# Side-chain replacements in a minibinder for a VCBS repeat protein

A methionine sits between two aspartates in a loop of the target, a VCBS repeat protein from Pelolinea submarina, offering a greasy side chain amid negative charge. The binder addressing this site is a helical minibinder of 86 residues.

Target sequence: MYVLPSTGAAFGAAQKWSDGVCQQGCFYADVTGDGLADFIAHDNDGLNVLPSTGSSFGPYSNWSGGPVACDEGCYFADADGDGKADFIAQDMDGIYVLLSNGSSFGAPANCTNGTTVLCDLGCFLGDVTGNGAADFIAQDDDGIWVVPAQ

Starting binder: SIPDEFLETKRAQGQLESAVIILRYILDSARRGEPVDLSEVRRLSGLNEVSRSNLRKQVERGQRSIQKFFARKGVVFIPLEIIDNN

Structure prediction before any mutation:
């Protein structure tokens, strides 16, 4: 895995930060809350996190304690406003959030009361309510729908 | 069995009981060679405030989840027809 650091106007030379790979998906988010995006590998055994040092990733550890599924979409954003990116899983019956405590992810909580979310034209994360926590934004043929953060 | 293993996995992942009920009904319908009836999905799951289109999407996504799990076990799952006898 190679990183090209930003110079503010361009990208610098490639640096190798890890030999790590991901089988089901690669994600980068600040799950530790230190202001550095970390490497998250979604593998058969769940979510493995390799914390950023600012010049490398690792060592890895499994933060989910087992397999996780996000069959309709997998995302990272700060869902509770605590400055740590959380895991957000879209499944058949809506949105589940696994909160980061900085060293592991908590138990899944369904945030849509068992109601699936339709985002045929796109699913997005961003703080549109201004409270410091990312909201889930769904666009479909009928409009733009907001599932506010908890 | 693969169906039982799938349902155990969904429970271990913290899936809501209403979703597990829907998934079980899909798997039972597949075993009997019957279509998935949205009126039965609503009755069994208790999701009385969910729109018909939302329930249909949940069944479609549930069948995709089953299909992915079965594929990892080397088994083909063919999604069932969805009907509404309301």
């Amino acid at each position: 895995m190679y990183v090209l650091p930003s110079t503010g106007a361009a990208f610098g030379a490639a640096q190798k930060w890890s030999d790590g790979v991901c089988q089901q998906g690669c994600f980068y988010a600040d799950v530790t809350g230190d202001g550095l995006a970390d490497f998250i590998a979604h593998d058969n055994d769940g979510l493995n996190v390799l914390p950023s040092t600012g010049s490398s990733f690792g060592p890895y550890s499994n933060w989910s304690g087992g397999p996780v599924a996000c069959d309709e979409g997998c995302y990272f954003a700060d869902a509770d406003g605590d400055g740590k990116a959380d895991f957000i899983a879209q499944d058949m019956d809506g949105i589940y959030v696994l909160l980061s405590n900085g060293s592991s992810f908590g138990a899944p909580a369904n945030c849509t009361n068992g109601t699936t979310v339709l985002c045929d034209l796109g699913c997005f994360l961003g703080d549109v309510t201004g409270n410091g926590a990312a909201d889930f934004i769904a666009q479909d043929d009928d409009g733009i729908w907001v599932v506010p953060a908890q | 069995s693969i169906p039982d293993e799938f349902l155990e996995t969904k429970r271990a992942q913290g899936q809501l009981e209403s979703a597990v009920i829907i998934l079980r009904y899909i798997l039972d319908s597949a075993r009997r060679g019957e279509p998935v009836d949205l009126s039965e999905v609503r009755r069994l799951s208790g999701l009385n405030e969910v729109s018909r289109s939302n329930l249909r999407k949940q069944v479609e996504r549930g069948q995709r989840s089953i299909q992915k799990f079965f594929a990892r076990k080397g088994v083909v799952f063919i999604p069932l027809e969805i009907i509404d006898n309301n």

All structures and effects described here are model predictions, and none has been checked by experiment.

Initially, binder helix 2 lies against that methionine, target M92, while helix 4 meets target D71, E72 and the loop from G114 to L118. Each mutant is compared with the baseline, the best design up to that point. Replacements come in pairs, so neither can be credited or blamed alone.

## K10->A + Q13->E

In binder helix 1, K10 forms a salt bridge with target D91, and Q13 grazes target P67, V68, A69 and P108. In this mutant, predicted recognition of the target is much poorer. The model cannot place the binder reliably. Removing a positive charge and adding a negative one probably suits this acidic surface badly.

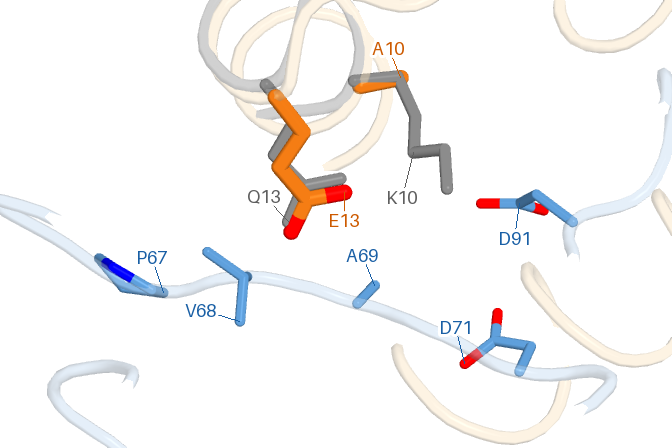
Q13->E + K10->A, laid onto the baseline pose near target P67, V68, A69, D71 and D91, with old side chains gray, new ones orange and target residues blue. Each close-up shows one of several predicted models, with close polar atoms joined by dashes; the text counts only contacts that most of the models share.

## I22->R + N54->D

Binder I22, in helix 2, rests on target M92, and N54, in helix 4, hydrogen-bonds to the backbone of target T116. My guess from the model is that the pair greatly weakens binding. No dependable pose emerges. Arginine may be a poor cover for methionine, and aspartate brings negative charge toward target D140.

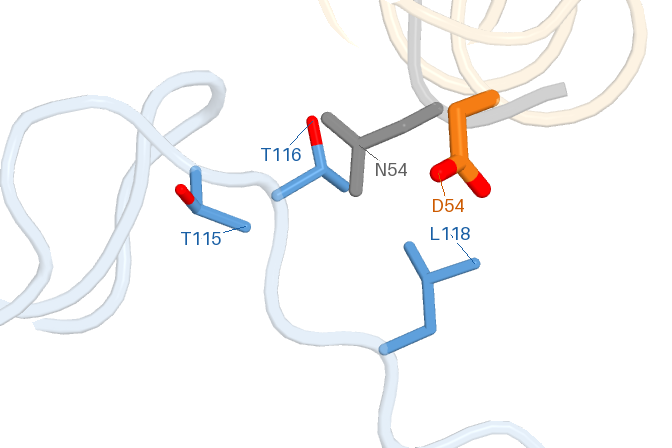
N54->D near target T115, T116 and L118.

## Q15->H + R64->Y

Binder loop residue Q15 hydrogen-bonds to target D93 and Y96, while R64 in helix 4 pairs with target E72. The substitutions reduce predicted affinity, and the docking becomes uncertain. Tyrosine cannot form the salt bridge, and histidine may not reproduce glutamine's hydrogen bonds.

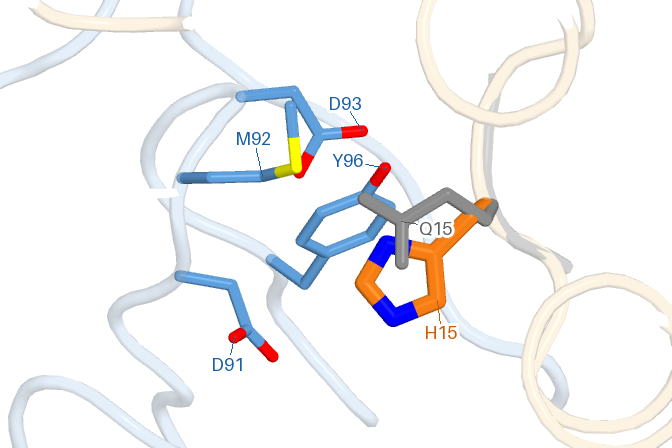
Q15->H near target D91, M92, D93 and Y96.

## L23->Y + N54->R

Binder L23, in helix 2, lies on target M92, and N54 bonds to the target T116 backbone. These replacements are predicted to make a tighter binder, and the mutant becomes the baseline.

Y23 still covers M92, while R54 lies along target L118 and forms a salt bridge with target D140. Arginine plausibly suits this spot because it offers a hydrocarbon stem for the leucine and a charged tip for the acid. Elsewhere, binder Q15 trades its hydrogen bonds for packing against target Y96, and binder A19 leaves M92.

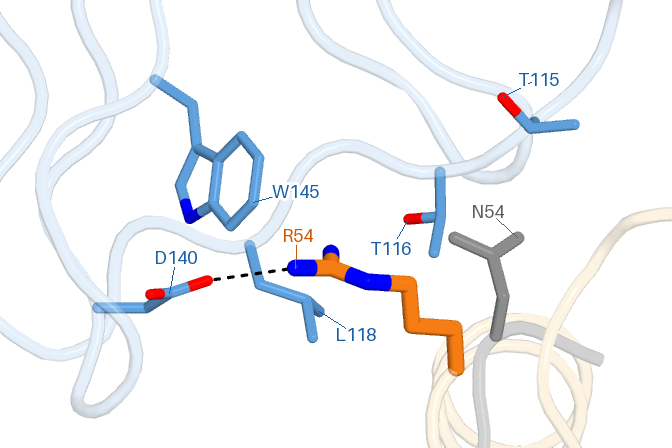
N54->R near target T115, T116, L118, D140 and W145.

## A19->L + R64->Y

Binder A19, in helix 2, sits against target D93, and R64 pairs with target E72. With both changed, computed affinity falls steeply, and no convincing complex forms. Leucine may crowd the aspartate, compounding the loss of the salt bridge.

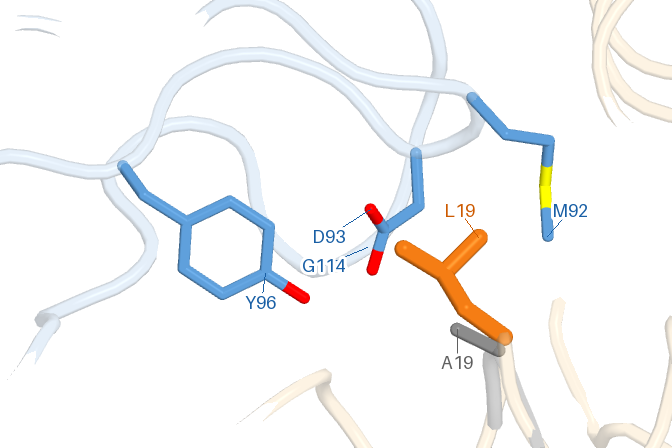
A19->L, laid onto the baseline pose near target M92, D93, Y96 and G114.

## L16->I + Y23->G

Binder loop residue L16 touches target Y96 and N110, and its backbone hydrogen-bonds to Y96. Binder Y23 covers target M92. The predicted outcome is a large loss of binding, with no trustworthy pose. Glycine removes the ring from the methionine and may loosen helix 2, while isoleucine's earlier branch may fit the loop poorly.

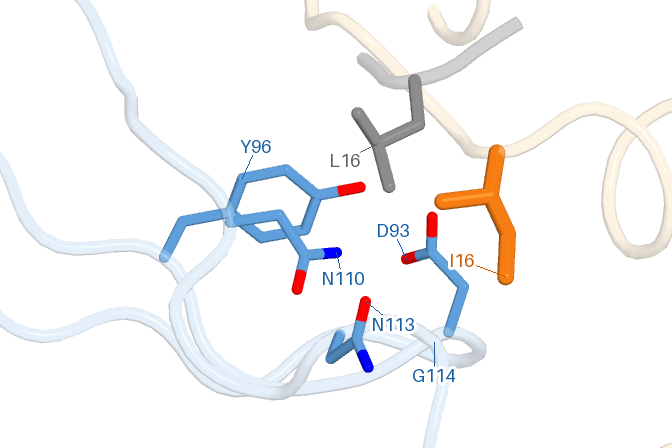
L16->I near target D93, Y96, N110, N113 and G114.

## R61->Y + R72->Q

In binder helix 4, R61 packs against target E72 and M92, forms a salt bridge with E72, and hydrogen-bonds to target T116 and the V117 backbone. Binder R72 has no lasting target contact. In this mutant, modelled recognition is better, and both replacements are carried forward.

Y61 keeps the packing but none of the polar bonds, and Q72 stays clear of the target. A ring may suit the space beside M92 better than a charge that is costly to bury, especially with binder R64 still available to pair with E72.

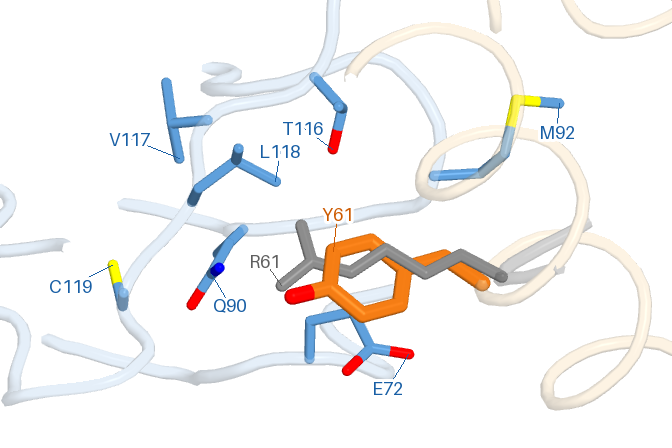
R61->Y near target E72, Q90, M92 and T116 through C119.

## L16->Y + Y61->H

Binder L16 contacts target Y96 and N110, and Y61 lies against target E72 and M92. I expect this pair to weaken binding greatly. The model finds no secure placement. Tyrosine may be too large for the loop position, and the smaller, more polar histidine may cover M92 less well.

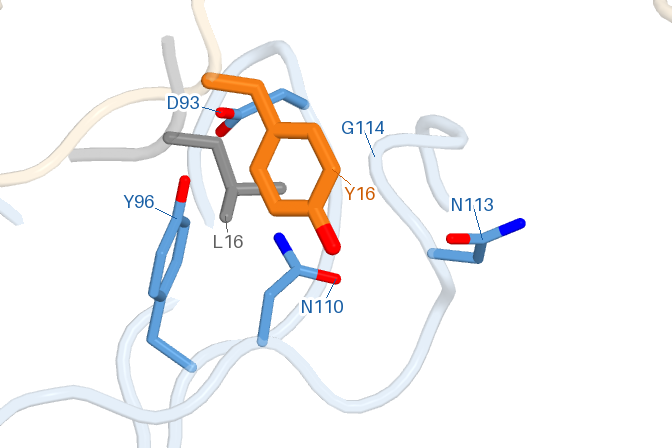
L16->Y near target D93, Y96, N110, N113 and G114.

## K10->F + R54->Q

Binder K10 now pairs with target D71, while R54 touches target T115 and L118 and bonds to the T116 backbone. The substitutions sharply reduce predicted affinity, leaving the pose unresolved. Both remove positive charge, which probably matters opposite so many acids.

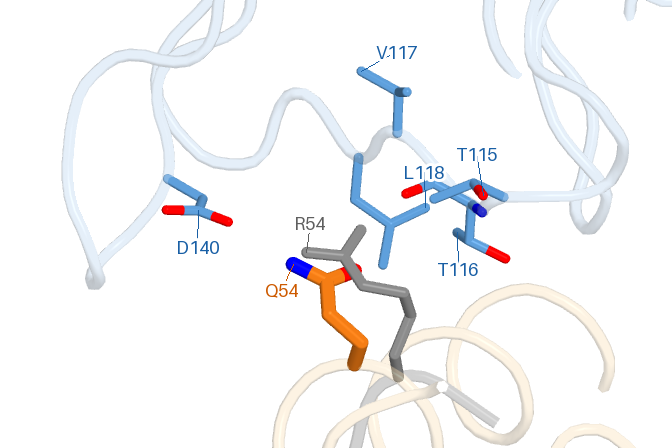
R54->Q near target T115 through L118 and D140.

## K57->R + S65->K

In binder helix 4, K57 rests on target L118 and S65 hydrogen-bonds to target D71. The replacements likely make a looser binder, according to the model.

R57 keeps L118 and adds a salt bridge to target D120, while K65 pairs with target D71 and D91. However, binder R64 and K68 lose their bridges to target E72 and D71. The new lysine may simply compete for acids that already have partners.

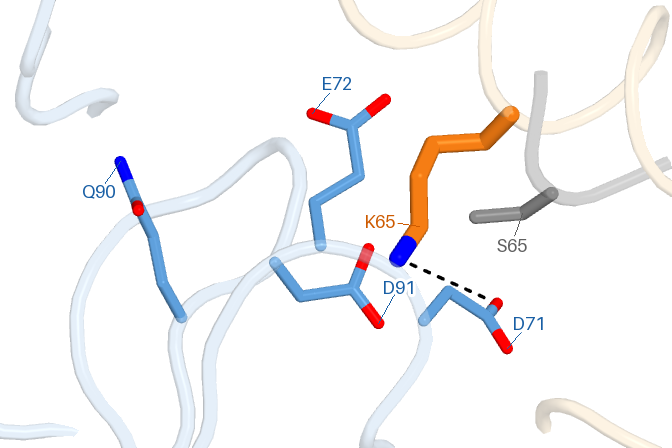
S65->K near target D71, E72, Q90 and D91.

## Q15->I + G62->M

Binder Q15 leans on target Y96, and G62 in helix 4 just brushes target M92. With these changes, predicted affinity drops steeply, and the binder has no reliable position. Methionine may not fit where glycine lets the helix approach closely, and isoleucine puts a nonpolar group near target D93.

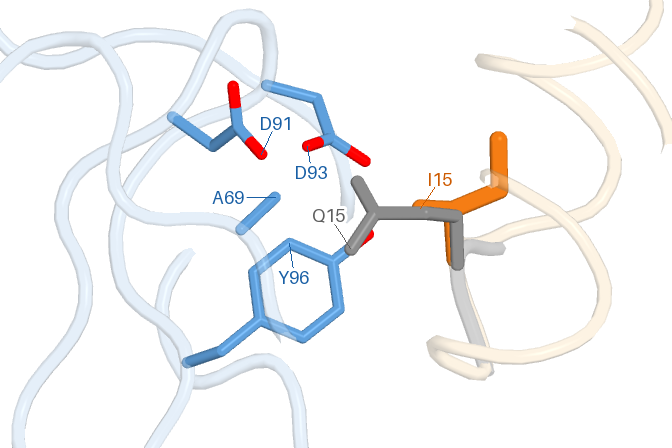
Q15->I, laid onto the baseline pose near target A69, D91, D93 and Y96.

## L16->F + Q58->H

Binder L16 touches target Y96 and N110. Q58, in binder helix 4, packs against target M92, D93 and T116 and bonds to the backbones of target G114 and T116. The computed outcome is a large loss of binding, without a credible pose. Histidine probably cannot copy glutamine's bonding geometry, and phenylalanine may crowd the loop.

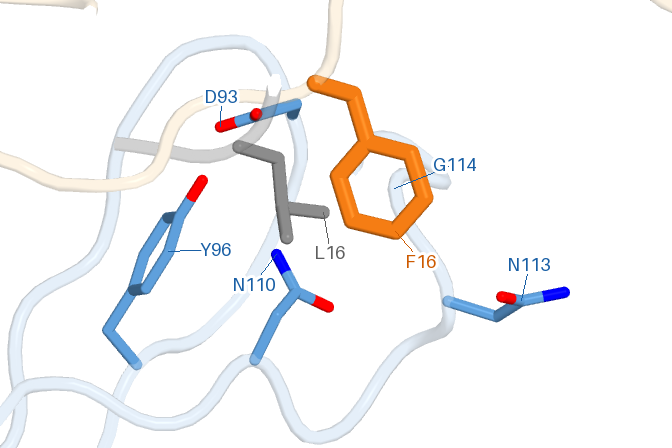
L16->F near target D93, Y96, N110, N113 and G114.

## L16->V + R64->Q

Binder L16 sits on target Y96 and N110, and R64 pairs with target E72. Predicted recognition is much poorer in this mutant.

V16 retains leucine's contacts, but Q64 hardly reaches E72. Binder R54 also shifts from target T115 and T116 toward D140. The lost salt bridge at E72 is the most visible explanation, though the smaller valine may contribute.

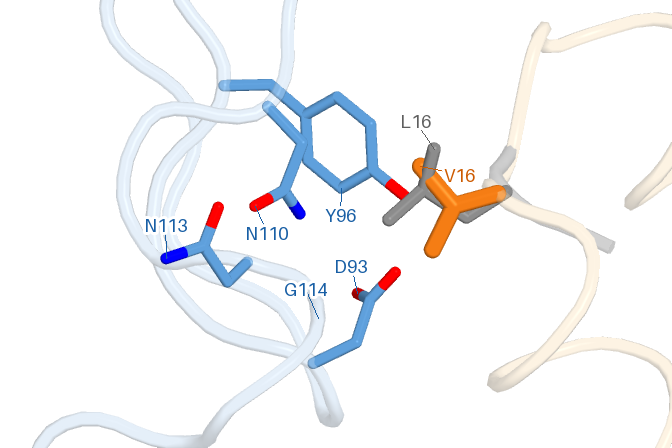
L16->V near target D93, Y96, N110, N113 and G114.

## K68->R + A71->S

In binder helix 4, K68 forms a salt bridge with target D71, while A71 has no persistent target contact. My reading of the prediction is that the pair strengthens binding, and it enters the baseline.

R68 keeps the bridge, packs against D71 and hydrogen-bonds to its backbone. Binder S65 also settles against D71, while S71 stays off the target. Arginine's broad tip may help by engaging side chain and backbone together.

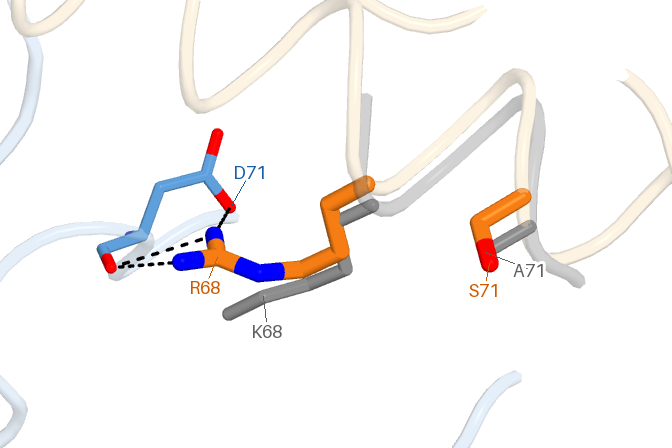
K68->R + A71->S near target D71.

## R54->Y + Q58->N

Binder R54 lies on target L118. Binder Q58 touches target M92, D93, T115 and T116 and bonds to the G114 and T116 backbones. The substitutions greatly reduce modelled affinity.

Y54 packs against T116 and L118 but carries no charge. N58 preserves the backbone bonds yet no longer touches M92, D93 or T115, suggesting that glutamine's length matters as well as its amide.

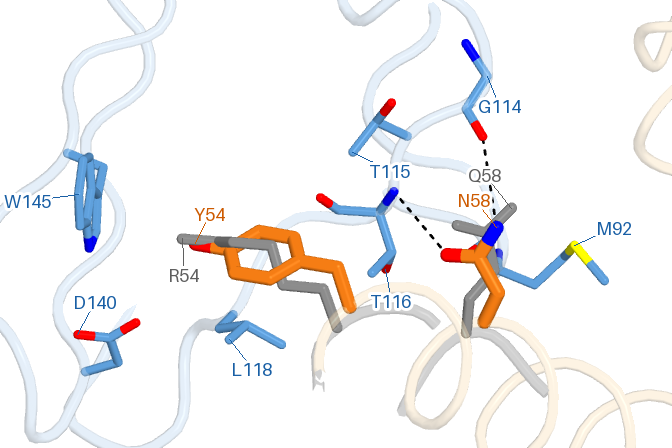
Q58->N + R54->Y near target M92, G114, T115, T116, L118, D140 and W145.

## V50->L + R54->I

Binder loop residue V50 touches target T115, and R54 rests on target L118. The pair is expected to make a looser binder.

L50 keeps its contact, but I54 only skims target T115, T116 and L118. Isoleucine seems too short to replace arginine's stem, and it offers nothing to target D140.

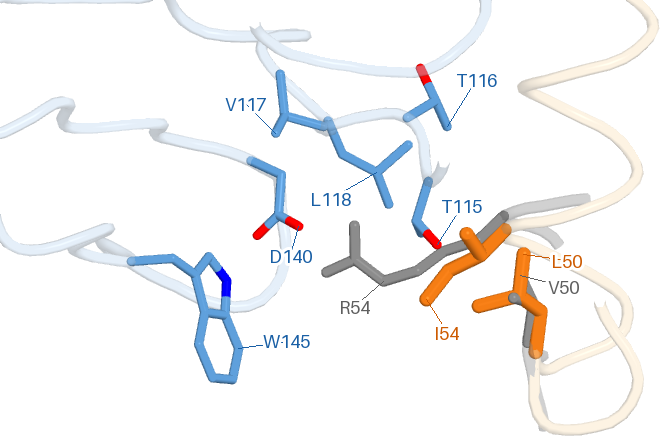
R54->I + V50->L near target T115 through L118, D140 and W145.

## A12->L + V76->P

Binder A12, in helix 1, grazes target P67, and loop residue V76 has no stable target contact. With these replacements, predicted affinity rises, and the mutant becomes the baseline.

L12 still only grazes P67, P76 remains off the target, and binder R68 loses its packing against target D71. The contacts do not explain the gain.

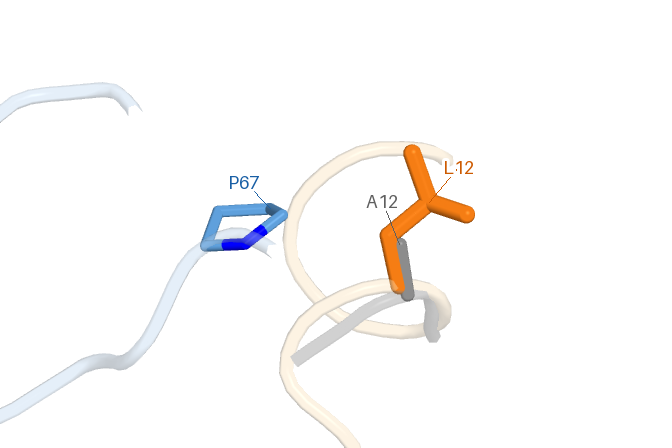
A12->L near target P67.

## L16->Y + L47->Q

Binder L16 contacts target Y96 and N110, while loop residue L47 brushes target N113, G114 and T115. The predicted outcome is a large loss of binding.

Y16 moves its backbone bond from Y96 to target D93 and lies against D93, N110, N113 and G114, also hydrogen-bonding to N113. Q47 makes no lasting contact. Binder Q15 leaves Y96, and binder Q13 leaves target P67 and V68. The larger ring appears to gain its contacts by displacing the surrounding segment.

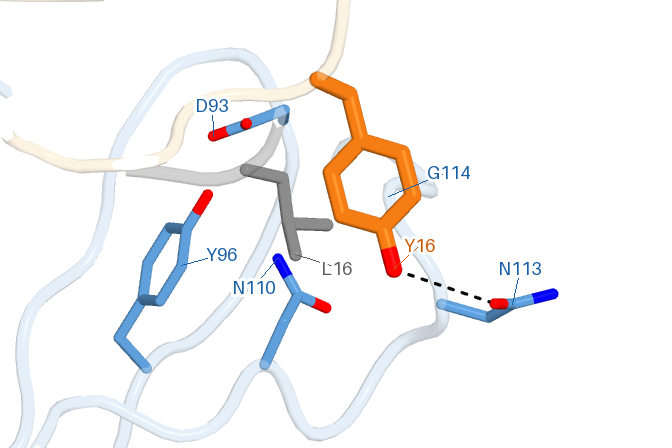
L16->Y near target D93, Y96, N110, N113 and G114.

## The resulting design

The best design overall carries A12->L + L23->Y + N54->R + R61->Y + K68->R + A71->S + R72->Q + V76->P. Its predicted binding is far better than the starting binder's, and its interface is modelled with confidence.

Final binder: SIPDEFLETKRLQGQLESAVIIYRYILDSARRGEPVDLSEVRRLSGLNEVSRSRLRKQVEYGQRSIQRFFSQKGVPFIPLEIIDNN

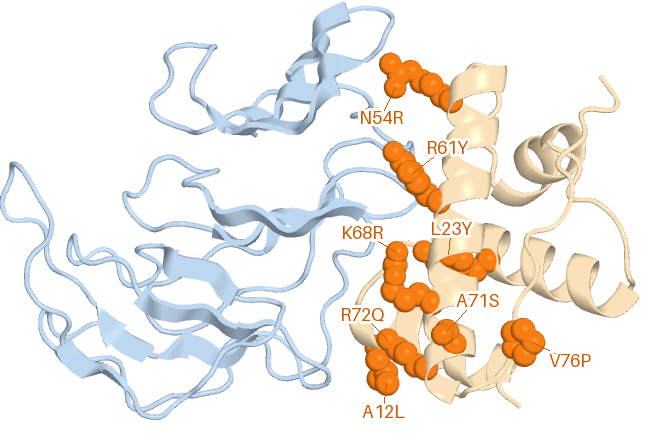
The whole final complex, with the target pale blue, the binder pale orange and side chains that differ from the start shown as orange spheres.

## What this target wants

The predictions favor surrounding target M92 with uncharged side chains: binder I22, Y23, Y61 and Q58. Glutamine at 58 also reaches the backbone of target G114 and T116. Binder L16 holds against target Y96 and N110, and every mutant that changes it fares much worse, although always alongside another replacement.

Around that center, the predictions favor long, positive side chains: binder K10 and R68 for target D71, R64 for target E72, and R54 and K57 across target L118, with R54 reaching D140. They argue against removing those charges, adding acids to the binding face, shortening Q58 or enlarging binder A19, G62 and S65, though these inferences all rest on paired changes. Extra salt bridges or contacts appear to offer little when they displace existing ones.